User: The target is a DDE-type integrase/transposase/recombinase from Pseudomonadota, possibly just one domain of it. The site is a largely hydrophobic, mostly helical surface.

Target sequence: DTHILHTIIIHSTTNLPLGRPYLSCAIDVHTRAIVGYYISMLPPSATTTLALLKNMLLRPSQNLPGGIPSLIVPDNGVEFKNTALSHICNHLKITIQPAQNRNPDNKPHIERFFGTLT

Starting binder: GPRAAKLLAAQGVSDENDRRATIFVLGLELAIELLKRRPGMSKKERKKIAKELIKISKDFVKKYGKKLSPKFRKLFKKKMKELIKELKKLAKSN

How does the binder sit there?

Advisor: Its second helix lies along target Leu50, Leu57 and Ile88, the following loop reaches target Leu92, and its third helix meets target His87 and His91. All structures and binding outcomes here are computed predictions, not measurements.

User: Are the binder mutations Leu8 to Ala and Phe24 to Ile bad news for binding?

Advisor: Yes, predicted binding suffers. Ala8, in the first helix, no longer reaches target Thr47. Ile24, in the second, still touches target Ala84 but loses a backbone hydrogen bond to target Asn82. The binder also shifts, breaking its Glu29 salt bridge to target Lys54.

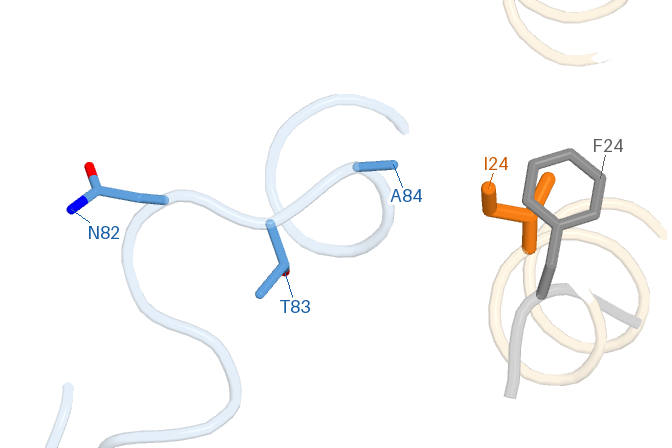
Phe24 to Ile beside target Asn82 and Ala84, with the old side chain gray, the new orange and target residues blue. Throughout, dashed lines are the polar contacts of just the one model drawn; the text follows the consensus of the predictions, so the two can differ.

User: Is Leu35 to Tyr with Ile49 to Gln a neutral change?

Advisor: No, it's predicted to be very detrimental, leaving no reliable bound structure. Both original residues cover target Ile88, from the second and third helices, so extra bulk or polarity may suit that greasy patch poorly.

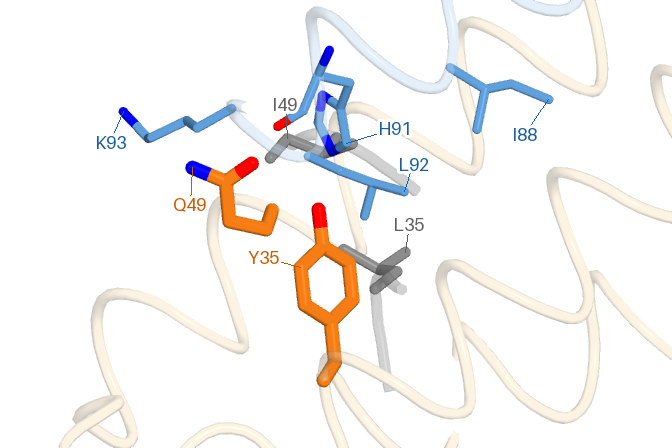
Leu35 to Tyr and Ile49 to Gln near target Ile88, His91 and Leu92.

User: Tell me what Leu8 to Asn with Ala31 to Arg does to affinity.

Advisor: It lowers predicted affinity sharply, and the placement becomes uncertain. Leu8 normally touches target Thr47, while little Ala31 sits against target Ile88, where a long, charged arginine probably struggles to fit.

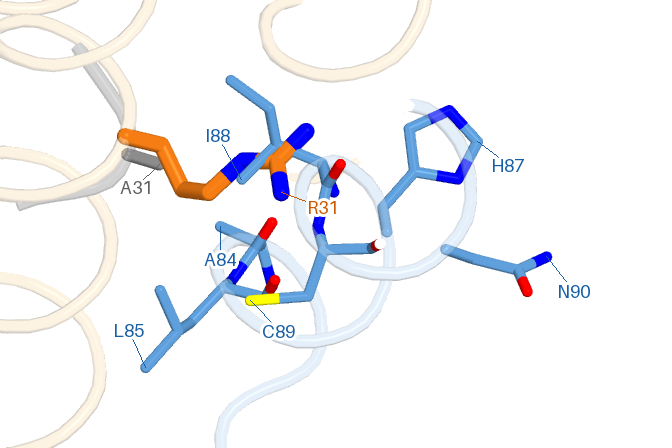
Ala31 to Arg, laid onto the earlier pose, near target Leu85 and Ile88.

User: Quick question: do Glu16 to Ala and Met41 to Lys improve binding?

Advisor: No, this mutant is predicted to bind worse. Position 16 has no lasting target contact either way. In the loop, Lys41 keeps methionine's contact with target Leu92 and adds a hydrogen bond to the target's His91 backbone, but binder Ile23 and Phe24 lose their backbone bonds to target Asn82.

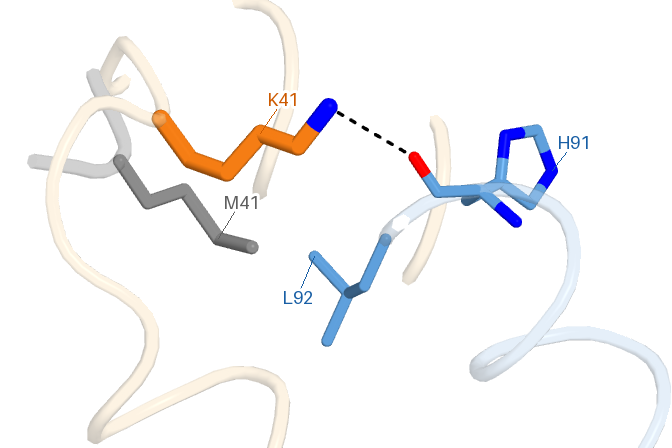
Met41 to Lys beside target His91 and Leu92.

User: Do Leu34 to Arg and Arg37 to Lys spell trouble?

Advisor: Yes, predicted binding suffers badly, with no convincing complex. Arg37 normally rests on target Leu58, and Leu34 nestles among target Leu57, Ile68, Ile88 and Ile94. Burying a charge there is the likelier problem.

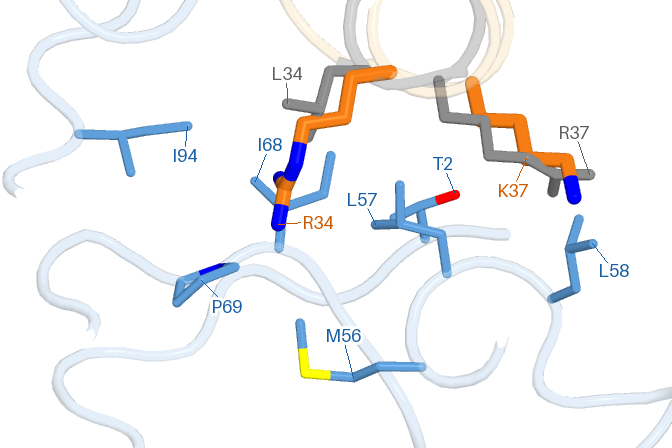
Leu34 to Arg and Arg37 to Lys, laid onto the earlier pose, near target Leu57, Leu58 and Ile68.

User: Are Leu26 to Phe and Leu53 to Asn neutral for binding?

Advisor: No, they're strongly detrimental in the prediction, which finds no dependable pose. Leu26 ordinarily covers target Thr47 and Leu50, while binder Leu53, in the third helix, meets target Ala84 and His87. The ring may crowd its neighbours, or asparagine may weaken hydrophobic packing.

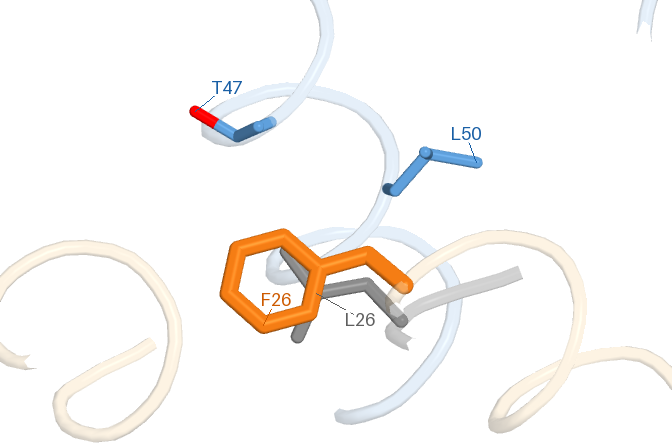
Leu26 to Phe beside target Thr47 and Leu50.

User: What do Gly27 to Tyr and Leu34 to Met do to affinity?

Advisor: They lower it greatly, as modelled, and leave the docking uncertain. Gly27 only grazes target Leu50, Asn82 and Leu85, but tyrosine may find no room there. Methionine keeps position 34 hydrophobic, though its own effect can't be separated.

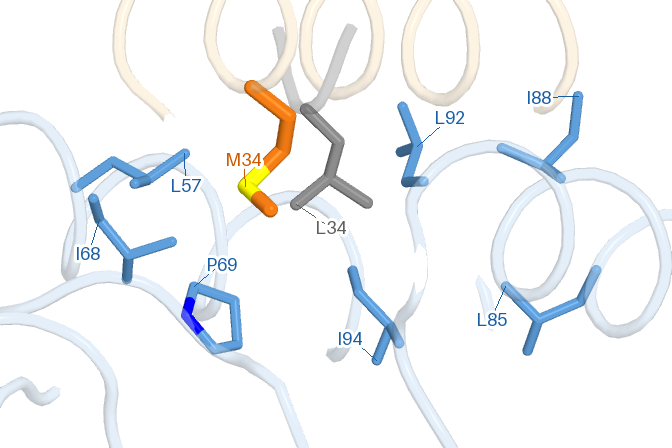
Leu34 to Met among target Leu57, Ile68, Ile88 and Ile94.

User: Does Leu8 to His with Glu29 to Lys make it bind better?

Advisor: No, it's expected to bind far worse, with no trustworthy pose. Lys29 replaces the salt-bridge partner of target Lys54 with a like charge, plausibly repelling it. His8 also alters the residue touching target Thr47.

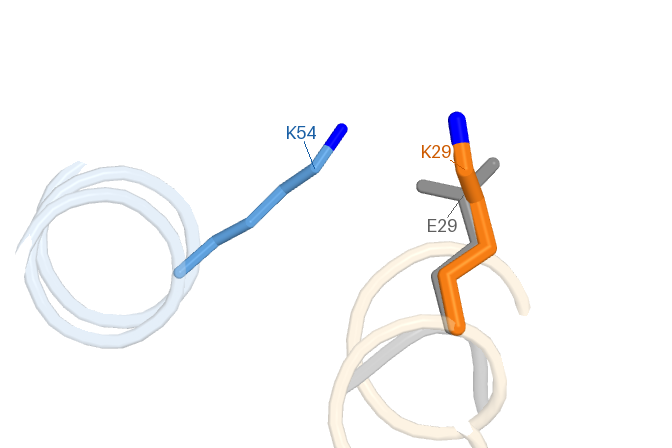
Glu29 to Lys beside target Lys54.

User: Is Leu30 to Phe with Pro39 to Ala bad news?

Advisor: Yes, predicted binding suffers heavily. Leu30 fits among target Leu53, Lys54, Leu57 and Leu85, whereas Phe30 holds only the first and third of these. Ala39 loses the loop's contact with target Ile4. The binder shifts, perhaps to accommodate the ring.

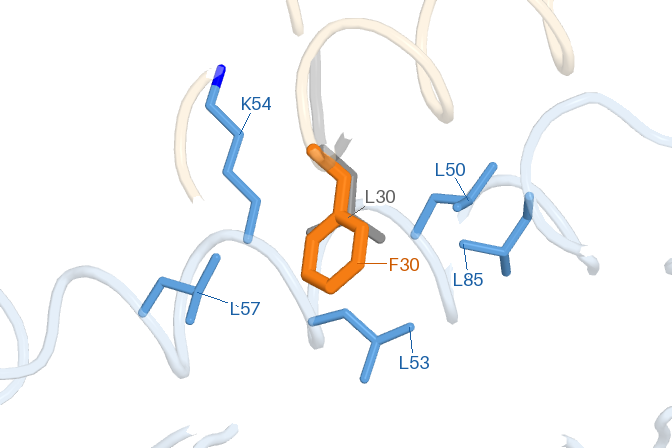
Leu30 to Phe among target Leu53, Lys54, Leu57 and Leu85.

User: Is Arg38 to Met with Ile56 to Thr a neutral pair?

Advisor: No, it's predicted to be detrimental. Met38 still lies against target Ile68 and Leu92 but cannot make arginine's hydrogen bond to the latter's backbone. In the third helix, Ile56 covers target Thr83, Ala84 and His87, while the smaller Thr56 just brushes the histidine.

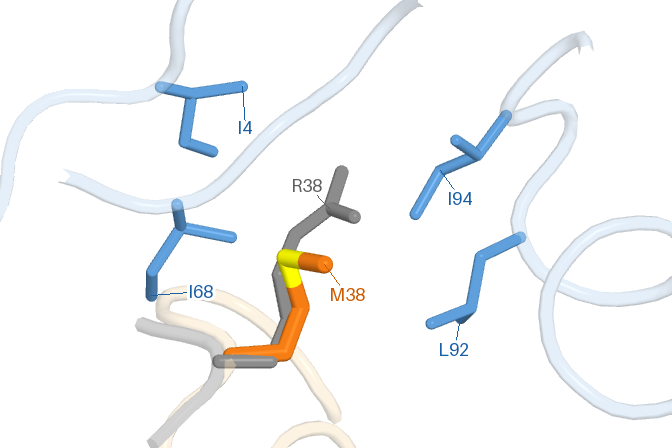
Arg38 to Met near target Ile68 and Leu92.

User: Tell me how Ala31 to Ile and Glu52 to Ser affect affinity.

Advisor: They lower predicted affinity. Ile31 keeps target Ile88 and adds Leu85 and Leu92, but Ser52 loses glutamate's hydrogen bonds to target His87 and His91. The binder shifts and Phe24 leaves target Ala84, so new contacts alone don't guarantee a gain.

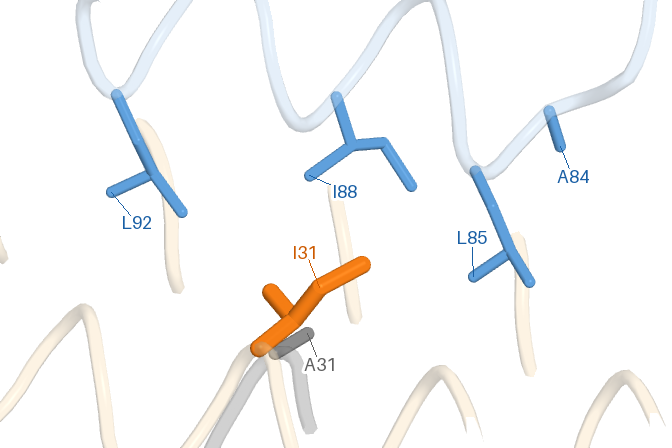
Ala31 to Ile near target Leu85, Ile88 and Leu92.

User: Do Glu33 to Tyr and Leu53 to Gln help it bind?

Advisor: No, computed binding is much worse, with no credible placement. Glu33 normally leans on target Leu58. Binder Leu53 again turns polar, which may undermine its packing by target Ala84 and His87, though tyrosine could contribute.

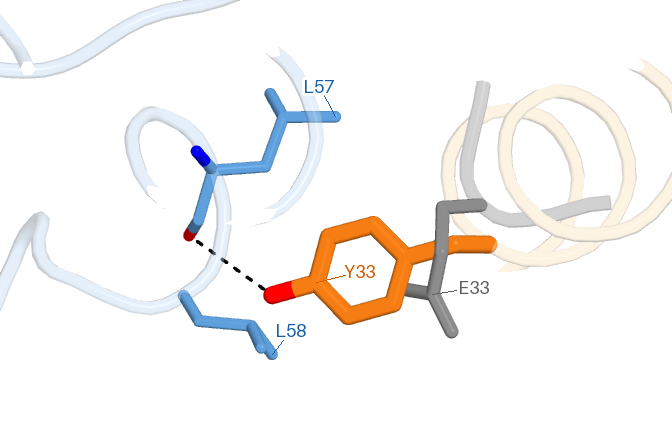
Glu33 to Tyr beside target Leu57 and Leu58.

User: Are Leu30 to Ile and Leu53 to Arg bad for binding?

Advisor: Yes, predicted binding suffers severely, and no pose is reliable. Isoleucine branches nearer the backbone and may fit the hollow by target Leu57 and Leu85 poorly. Every polar replacement of binder Leu53 accompanies a large drop, suggesting it needs hydrophobicity, although none comes alone.

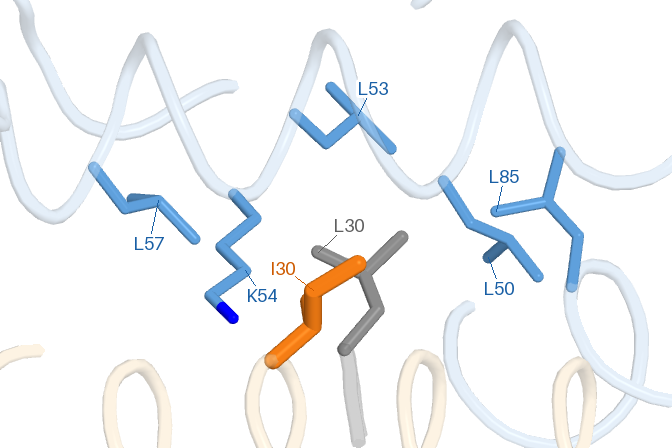
Leu30 to Ile among target Leu53, Lys54, Leu57 and Leu85.

User: Is Leu34 to Ile with Glu52 to Gly neutral?

Advisor: No, it's predicted to be beneficial, and this mutant replaces the starting binder as the working design. Ile34 keeps target Ile68 and trades Leu57, Ile88 and Ile94 for Leu92. Gly52 gives up both histidine hydrogen bonds. The binder resettles, bringing its Ala31 and Leu35 onto target Leu92 and Phe24 onto target Ile88. That hydrophobic packing may outweigh the lost bonds, including those to target Asn82.

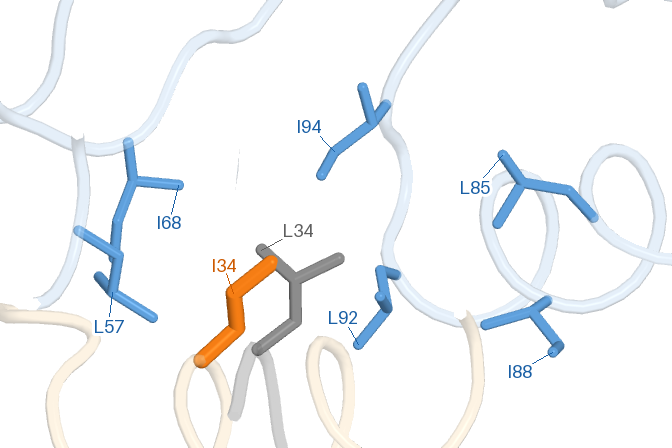
Leu34 to Ile near target Ile68, Ile88 and Leu92.

User: What do Glu45 to Ala and Ile56 to Tyr do to affinity?

Advisor: They raise predicted affinity over the working design, so both carry forward. Position 45, in the third helix, stays clear of the target. Ile56 by now touches target Ile88 and His91, and Tyr56 adds His87, although Phe24 leaves target Ile88. The broad ring plausibly suits this histidine-lined surface, but its effect isn't isolated.

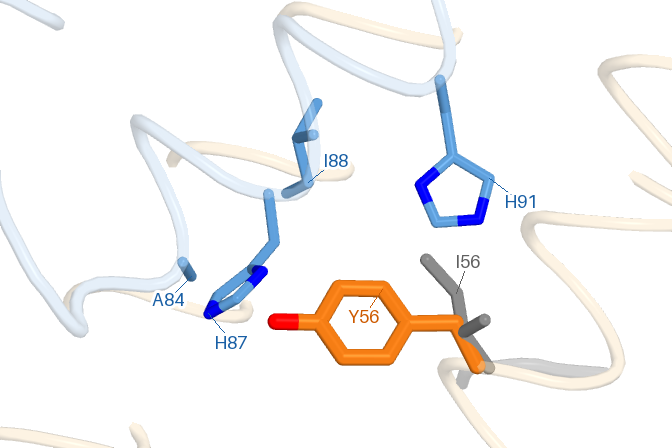
Ile56 to Tyr against target His87, Ile88 and His91.

User: Do Gln11 to Tyr and Leu26 to Met make it bind better?

Advisor: No, predicted binding stays about the same, and the working design stands. Tyr11, in the first helix, loses glutamine's contact with target Thr47. Met26 covers target Thr47 and Leu50 as leucine does, suggesting a flexible hydrophobic chain is tolerated there.

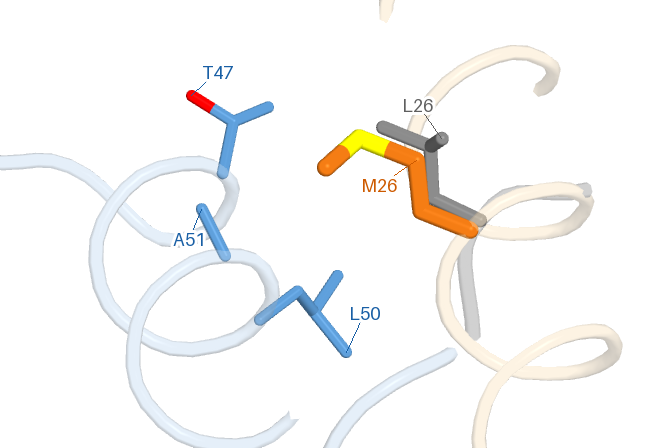
Leu26 to Met beside target Thr47 and Leu50.

User: Are Arg37 to Gln and Lys77 to Leu bad news?

Advisor: Yes, predicted binding suffers. Arg37 stretches across target Leu57 and Leu58, and the shorter Gln37 swaps that packing for a hydrogen bond to target Thr2, perhaps a poor trade. Binder Leu30 also exchanges target Lys54 for Leu57. Position 77, in the fourth helix, has no stable target contact either way.

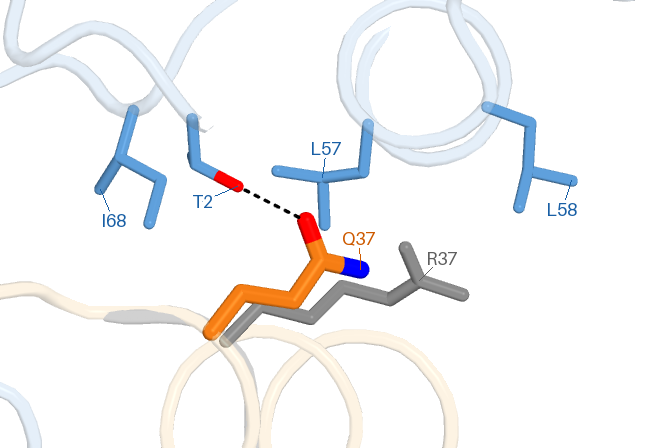
Arg37 to Gln near target Thr2, Leu57 and Leu58.

User: Which design comes out best overall?

Advisor: The working design, with Leu34 to Ile, Glu45 to Ala, Glu52 to Gly and Ile56 to Tyr. It is predicted to bind far better than the start, with a confidently modelled interface.

Final binder: GPRAAKLLAAQGVSDENDRRATIFVLGLELAIEILKRRPGMSKKARKKIAKGLIKYSKDFVKKYGKKLSPKFRKLFKKKMKELIKELKKLAKSN

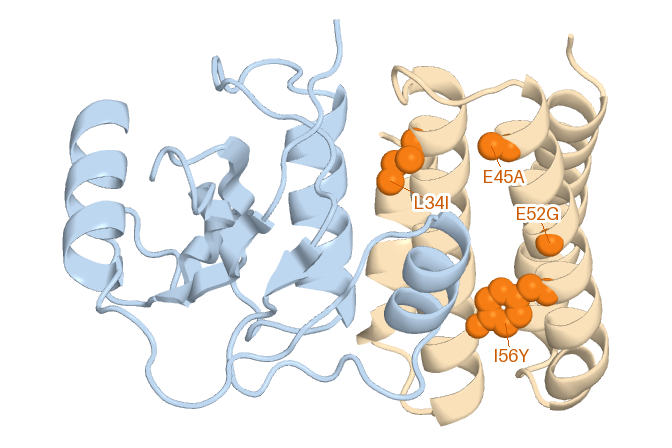
The final complex, with the target pale blue, the binder pale orange and changed side chains as orange spheres.

User: So what does this target want from a binder?

Advisor: The predictions favor a hydrophobic face on the second helix, though paired mutations make individual preferences tentative. That means binder Leu26 or Met26 over target Thr47 and Leu50, Leu30 against target Leu53 and Lys54, and Ala31, Ile34 and Leu35 around target Leu92.

They also favor Arg37 across target Leu57 and Leu58, Arg38 bonding to the target's Leu92 backbone, and Pro39 by target Ile4. On the third helix, they favor Leu53 near target His91 and aromatic Tyr56 over target His87, Ile88 and His91, while Glu52's hydrogen bonds appear dispensable.

They weigh against bulk at binder positions 27 and 31, reshaping Leu30, a positive charge at 29 or 34, and polar replacements for binder Leu53.